Designing a minibinder for a Moniliophthora roreri dehydrogenase domain

The target is the D-isomer specific 2-hydroxyacid dehydrogenase catalytic domain-containing protein of Moniliophthora roreri.

Target sequence: MIASTSRNSPLRLLLLENVSQKAVDTFRARDIYVDHFSDSMSEEQLIRRIGAYHGVGIRSKTRITARVLQSAPKLQFVACFCIGTNQVDVETCSLLGIPVFNSPFSNSRSVAELLVA

Starting binder: MADDGDEEAVERILRFIREVRTPELWEAIRAAFREDARRLLASGSRRSRREVLRRQLFLFDGAENYSPELRRFLRRAYRRFFRRR

Backbone model:
Amino acid sequence: MIASTSRNSPLRLLLLENVSQKAVDTFRARDIYVDHFSDSMSEEQLIRRIGAYHGVGIRSKTRITARVLQSAPKLQFVACFCIGTNQVDVETCSLLGIPVFNSPFSNSRSVAELLVA
Amino acid sequence: MADDGDEEAVERILRFIREVRTPELWEAIRAAFREDARRLLASGSRRSRREVLRRQLFLFDGAENYSPELRRFLRRAYRRFFRRR
């Protein structure tokens, strides 16, 4: 299987809340278009933008509400670059068939960051 | 400082794209999970809404990282959604 959808349009991701540049570079190396922002987005900002994307990546501040999901006909996944997923209306995602990923990172990542810093 | 957590999430997403997002398989999986979620949420069945949500969260983690528990859930989900319909 081709990592990108070369038979159709390329995948487009919206990555918010300062997902690491290394992550962005990894997606782009696979011919995936990424719009990368440091800040969260409000519900209204998402409603205006989300329709262009096949995937959205957030942390804990951006909320993925039912209204956002209803404005996202191309959306194929939601990725939470954090442990929690309560900022996402997972029930609506399930009804739409949209997988929600989380990052079940252990506290060891946080400890490693402290030790390196 | 490397952000190992973001890289791990990226690898899960790329695995989803590679393994699940073939056009025909993806649509079949989406349809099956959407139908099961609709039934469980509407009927108040003995299978809880929490069980549906847990299946959605782990279905697309990729074969190499599946826990035995997740593999059992996925295998059961496949039998329920694709072979009993």

Every structure and binding effect described here is computed, not measured.

1. The binder's Ile17 rests on the target's Leu11 and its Gln56 on the target's Ser94, while Met1 has no stable contact. Is predicted binding better after M1L/I17Q/Q56F, or not? It's worse. No reliable pose emerges. Polar glutamine may suit Leu11 poorly, or phenylalanine may crowd Ser94.

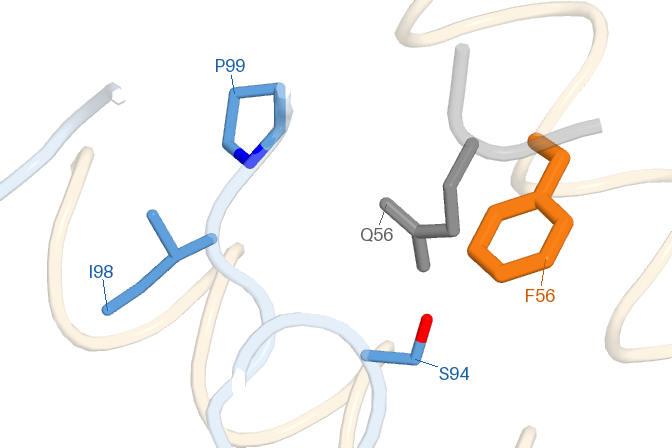
Q56F is overlaid on the earlier pose near Ser94, Ile98 and Pro99, with the old side chain gray, the new orange and target residues blue. Dashes in these pictures mark polar contacts in a single prediction; some don't hold up in repeat predictions, and the text doesn't count them.

2. Binder Glu8 lies against target Phe105, and Arg55 has no lasting partner. Does E8R/R55N make the modelled binder stickier? Yes, and this mutant becomes the running best. Arg8 still meets Phe105, Asn55 stays free, and the pose shifts, loosening binder Leu57 from target Val100. Arginine may suit an aromatic ring better than glutamate, though neither replacement is tested alone.

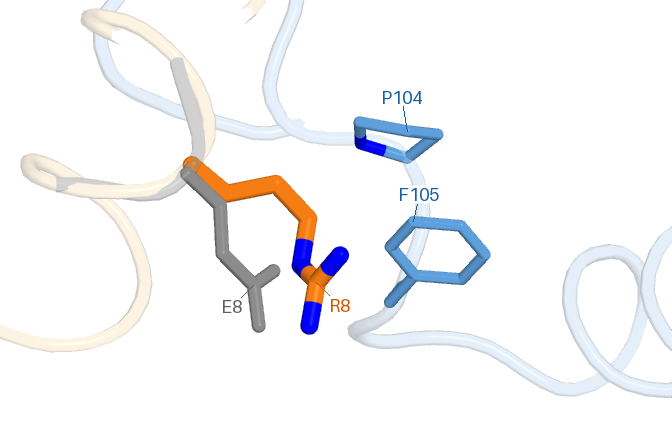
E8R is shown beside target Pro104 and Phe105.

3. Binder Leu57 now only grazes target Thr85 and Val100, and Phe58 has no steady contact. Is L57I/F58L something I'd regret ordering? Probably, as predicted binding gets worse. Ile57 settles on Thr85 and Leu58 finds no partner, so the contacts leave the decline unexplained.

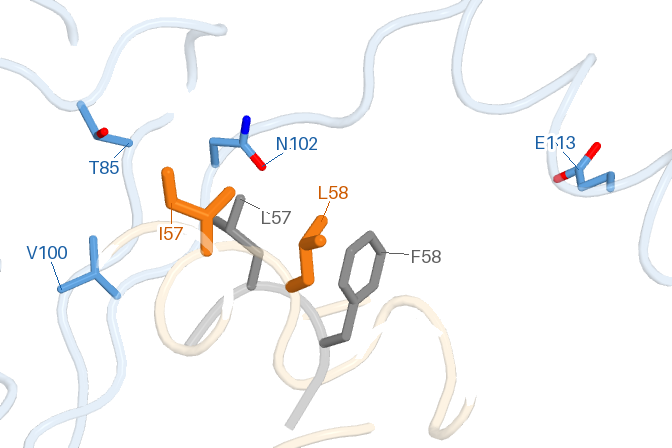
L57I/F58L is shown with target Thr85, Val100, Asn102 and Glu113.

4. Binder Arg49 forms a salt bridge with target Glu91. Binder Gln56 touches the target's Pro99 and hydrogen-bonds to Ser94 and the backbone of Ile98 and Val100. True or false: relative to the running best, R49H/Q56K would favor binding. False; it is predicted to disfavor binding greatly, leaving no dependable pose. Shorter, mostly neutral histidine probably cannot keep the bridge, and lysine may fit glutamine's site badly.

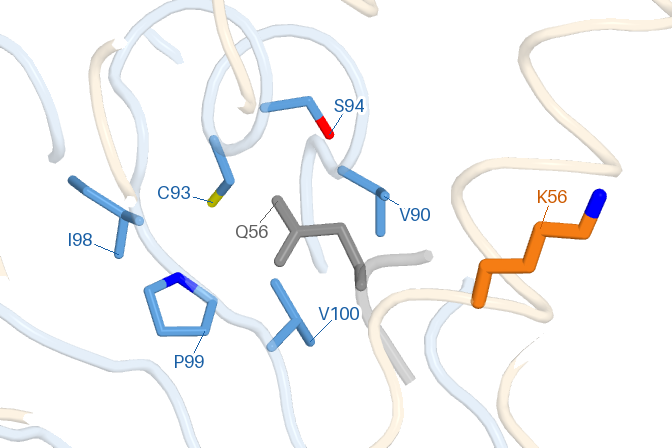
Q56K is overlaid on the earlier pose near target Ser94, Ile98, Pro99 and Val100.

5. Binder Leu14 sits on target Phe27 and Arg30, and binder Trp26 on target Gln76 and Pro99. How would you characterise the computed outcome of L14E/W26S? Impaired binding, with no trustworthy placement. Both replacements remove large nonpolar side chains, which plausibly leaves too little surface to bury.

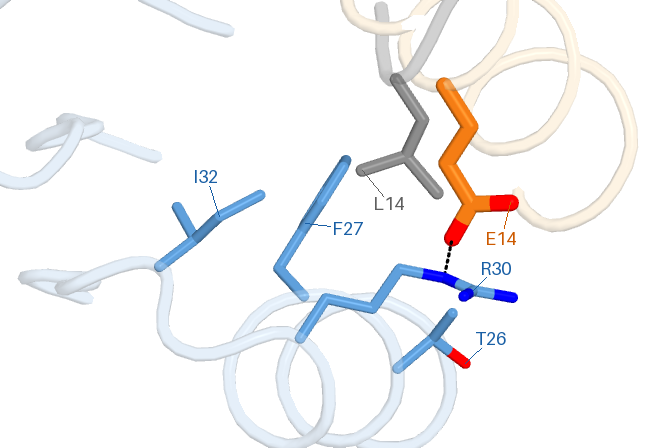
L14E is shown among target Thr26, Phe27, Arg30 and Ile32.

6. Binder Asp3 brushes target Ser20, while Phe58 holds no steady contact. If you tried D3E/F58I, what would you anticipate? The prediction is a decline, and the pose becomes uncertain. Contacts explain little, but both mutants that replace Phe58 fare worse, hinting that it supports the binder's own fold.

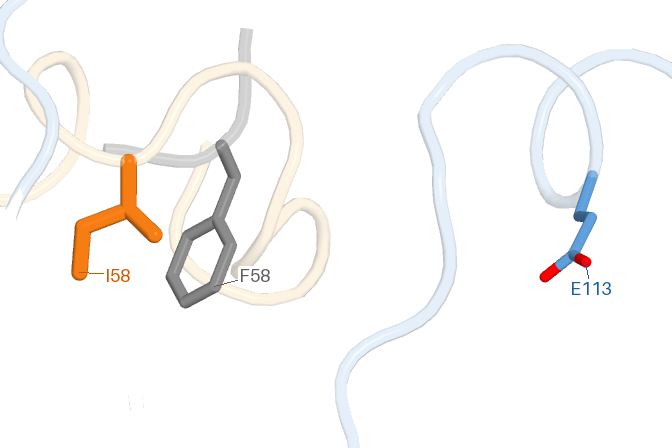
F58I is shown with target Glu113.

7. Binder Arg38 skims target Leu95, and Glu64 has no regular partner. Is predicted binding better after R38D/E64K, or not? It's far worse, with no convincing pose. Such sparse contacts cannot account for that, though the charge reversals might disturb the binder itself.

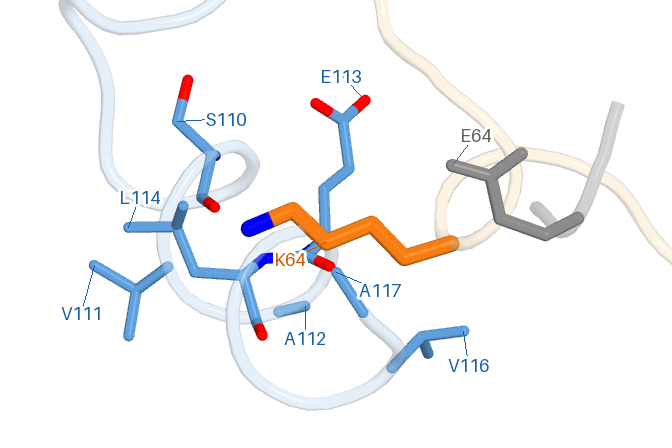
E64K is overlaid on the earlier pose near target Ser110, Val111, Glu113 and Leu114.

8. Binder Ala9 touches target Phe81, binder Trp26 covers target Gln76 and Pro99, and Glu51 has no stable contact. Does A9V/W26Y/E51Q make the binder stickier? Yes, in the model, and all three replacements join the running best. Val9 reaches Ser103 as well as Phe81, Tyr26 keeps only Gln76, and Gln51 stays free. Valine may fill spare room, but its contribution is not isolated.

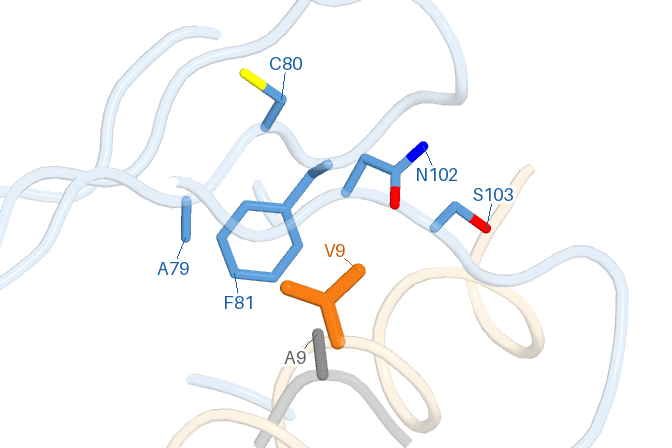
A9V is shown with target Ala79, Phe81, Asn102 and Ser103.

9. Binder Glu19 hydrogen-bonds to target Ser110, and binder Arg49 pairs with target Glu91. Would I regret ordering E19D/R49Y? Probably, since computed binding weakens. Asp19 loses its partner, likely because it is too short, and uncharged Tyr49 merely grazes Glu91 and Leu95. Binder Ala63 and Arg71 also leave target Leu114.

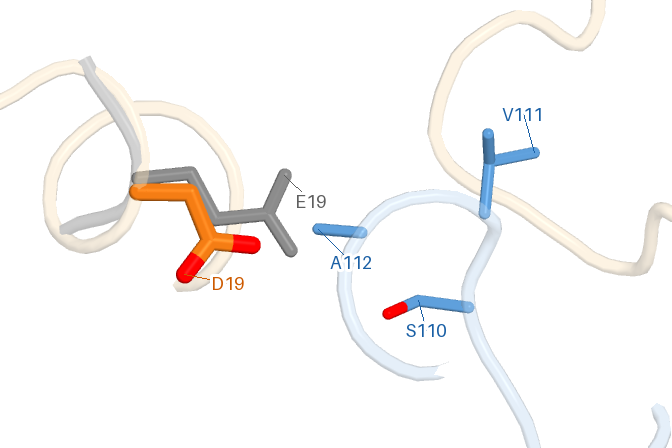
E19D is shown beside target Ser110, Val111 and Ala112.

10. Binder Leu14 leans on target Phe27 and Arg30. The binder's own Arg30 touches target Gly97 and hydrogen-bonds to the Leu96 backbone. True or false: L14Q/R30H would favor binding. False; predicted binding falls. Gln14 makes only glancing contact, while His30 bonds to the Gly97 backbone instead and reaches Pro99. As with glutamate earlier, a polar residue at 14 may cover Phe27 poorly.

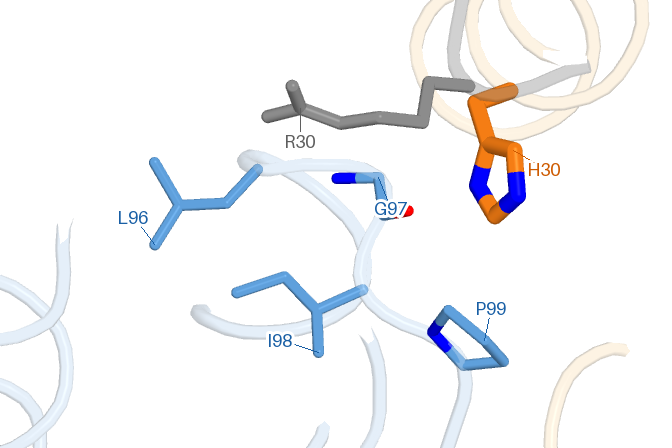
R30H is shown along target Leu96, Gly97, Ile98 and Pro99.

11. Binder Tyr26 rests on target Gln76, while binder Arg21 and Arg38 lightly touch target Thr5 and Leu95, respectively. How would you characterise R21Y/Y26S/R38Q? Severely impaired binding, by prediction. Tyr21 and Gln38 remain marginal, and Ser26 loses contact. Binder Arg30, Arg34 and Arg71 lose their holds on target Leu96, Gly97 and Leu114. The missing ring at 26 may be what unsettles its helix.

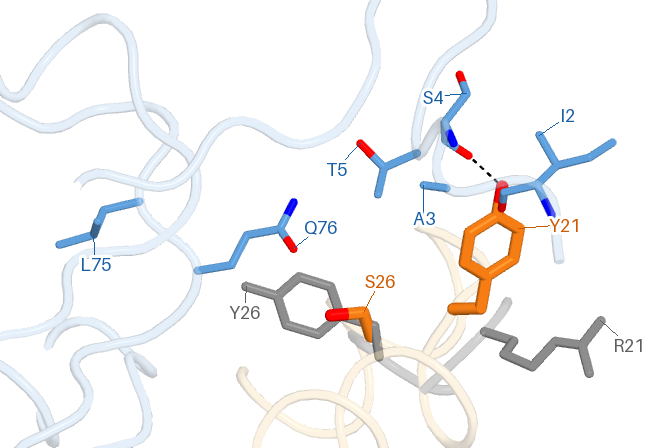
R21Y/Y26S is shown with target Ser4, Thr5, Leu75 and Gln76.

12. Binder Phe33 just reaches target Ser94 and Gly97. What would you anticipate from F33M? The model gives an improvement, so the running best gains Met33. It nestles against Gly97 and Pro99, although binder Arg71 leaves target Leu114. This lone replacement earns the credit, probably because a flexible chain follows the target loop better than a rigid ring.

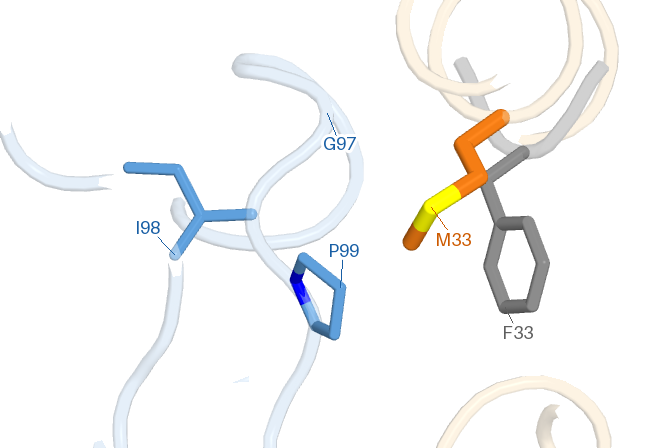
F33M is shown against target Gly97, Ile98 and Pro99.

13. Binder Glu7 forms a salt bridge with target Lys22, and binder Phe16 sits among target Gln76, Phe77, Pro99 and Phe101. Is predicted binding better after E7D/F16H, or not? It's worse. Asp7 keeps the bridge and binder Leu57 gains target Thr85, but His16 loses Gln76. The smaller, more polar ring likely suits this greasy patch less well.

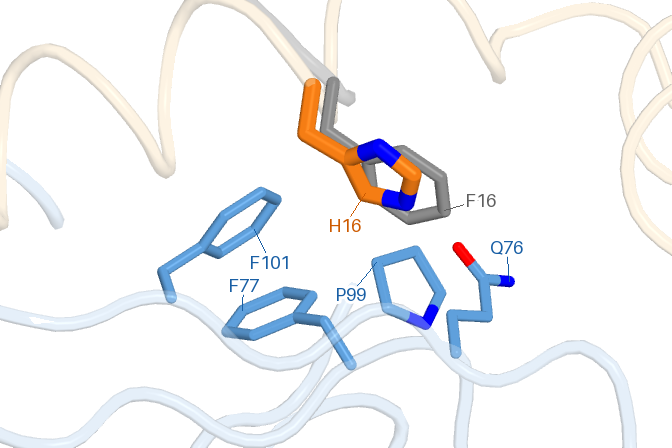
F16H is shown among target Gln76, Phe77, Pro99 and Phe101.

14. Binder Leu53 touches target Val90. Binder Gln56 contacts the target's Val90 and Pro99 and hydrogen-bonds to Ser94 and the Ile98 and Val100 backbone. Does L53E/Q56A make the binder stickier? Yes, by prediction, and this is the new running best. Glu53 keeps Val90 despite the like-charged Glu91 nearby. Ala56 rests on Ser94 and bonds backbone to backbone with Val100. As the pose shifts, binder Val52 gains target Glu91 and Ser94, binder Leu57 gains target Thr85, and binder Ile13 leaves target Phe81. Small alanine may let the helix draw closer, though the replacements are not separated.

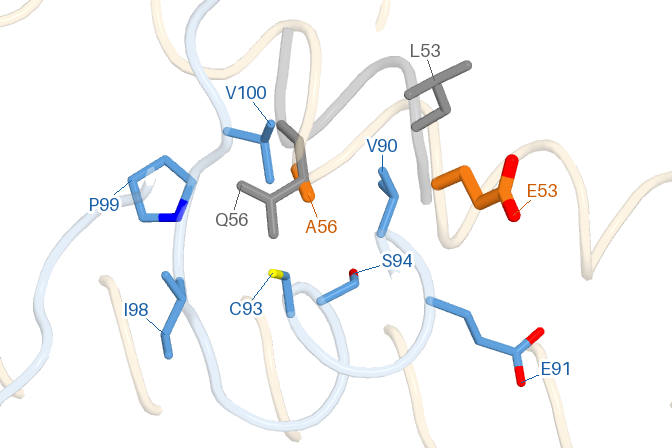
L53E/Q56A is shown with target Val90, Glu91, Ser94 and Val100.

15. Binder Ile13 meets target Phe27, Phe77 and Ala79, while Ser45 has no steady partner. Is I13V/S45T an order I'd regret? Not really; predicted binding is about unchanged, and the running best stands. Val13 loses Ala79 and Thr45 stays free. Binder Val9 picks up target Ala79 and Cys80, and binder Val10 picks up target Phe81, perhaps compensating.

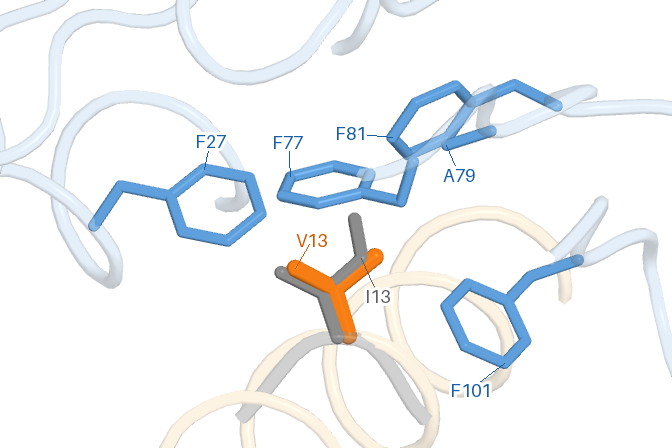
I13V is shown among target Phe27, Phe77, Ala79 and Phe81.

16. Binder Ile13 has those same partners, and Leu25 has no stable target contact. True or false: I13V/L25V would favor binding. False; the computation disfavors it. Val13 again loses Ala79, Val25 stays free, and binder Arg12 gains a hydrogen bond to the target's Asn102 backbone. Since Val13 was tolerated before, suspicion falls on Val25, a poorer helix former than leucine.

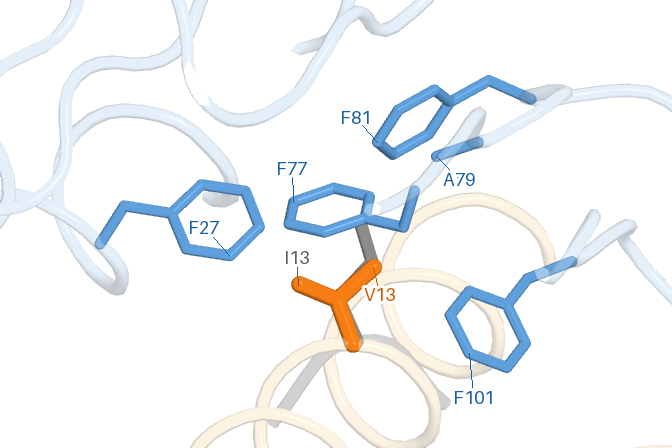
I13V is shown with target Phe27, Phe77, Ala79 and Phe101.

17. Binder Met33 lies on target Gly97 and Pro99. Binder Arg34 touches target Leu95 and Leu96, bonding to the Leu95 backbone, and binder Ala56 meets target Ser94 and Val100. How would you characterise M33W/R34M/A56G? Greatly impaired predicted binding. The pose shifts: Trp33 trades Pro99 for Ser94 and Ile98, Met34 stays in contact without the hydrogen bond, and binder Tyr26 leaves target Gln76. Gly56 bonds to Ser94 and Val100 through its backbone, but may loosen the helix. Tryptophan's bulk could also be responsible.

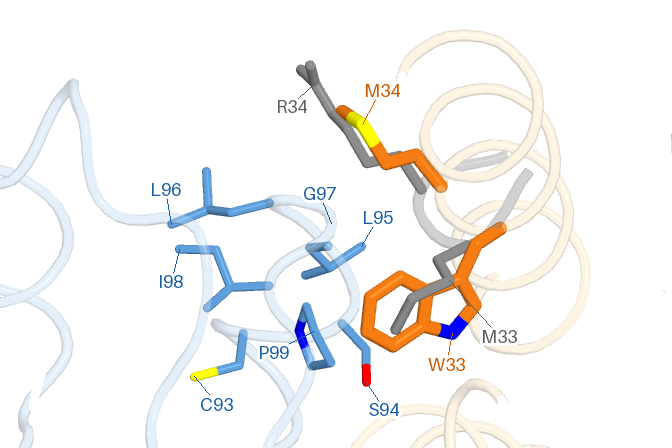
M33W/R34M is shown along target Ser94, Leu95, Leu96, Gly97 and Pro99.

18. Binder Asp61 brushes target Asn107, Ser108 and Arg109, and binder Arg75 skims target Leu114 and Leu115. What would you anticipate from D61G/R75E? A decline is predicted. Neither new residue keeps a steady contact, so even light touches, including the acid near Arg109, may have helped.

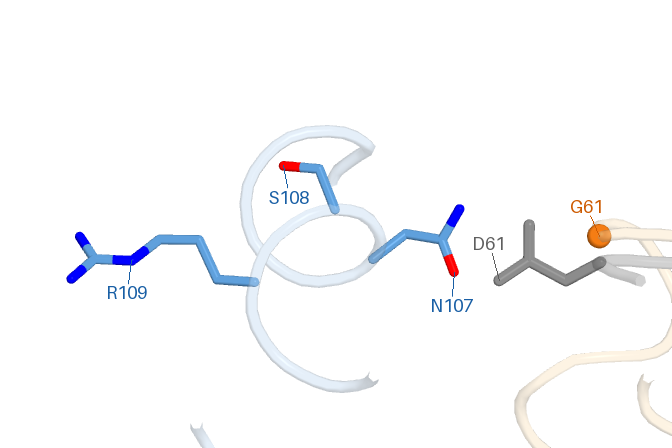
D61G is shown beside target Asn107, Ser108 and Arg109.

The overall best is mutant 14, carrying E8R/A9V/W26Y/F33M/E51Q/L53E/R55N/Q56A. It has a confidently modelled interface and is predicted to bind far better than the start.

Final binder: MADDGDERVVERILRFIREVRTPELYEAIRAAMREDARRLLASGSRRSRRQVERNALFLFDGAENYSPELRRFLRRAYRRFFRRR

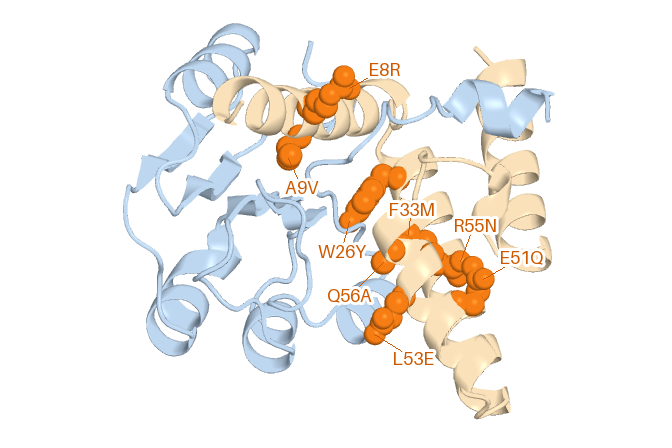
The final complex shows the target in pale blue and the binder in pale orange, with side chains that differ from the start as orange spheres.

The predictions favor a nonpolar face on the binder's first helix, where Val9, Val10, Ile13, Leu14, Phe16 and Ile17 cover the target's Leu11, Phe27, Phe77, Phe81 and Phe101. Along the target's stretch from Ser94 to Val100, they favor flexible Met33, small Ala56, and Arg30 and Arg34 bonding to backbone. An aromatic ring at binder position 26 suits target Gln76. Around the edges, binder Asp6 and Arg49 complement target Arg59 and Glu91, while binder Phe60, Tyr66, Leu74 and Tyr78 cover target Val111, Leu114 and Leu115.

The predictions lean against polar residues at binder positions 14, 16 and 17, serine at 26, large rings at 33, and phenylalanine or lysine at 56. They also discourage losing Arg49 or Phe58 and reversing charges at 38 and 64. Most of these warnings come from combined replacements, so each is tentative.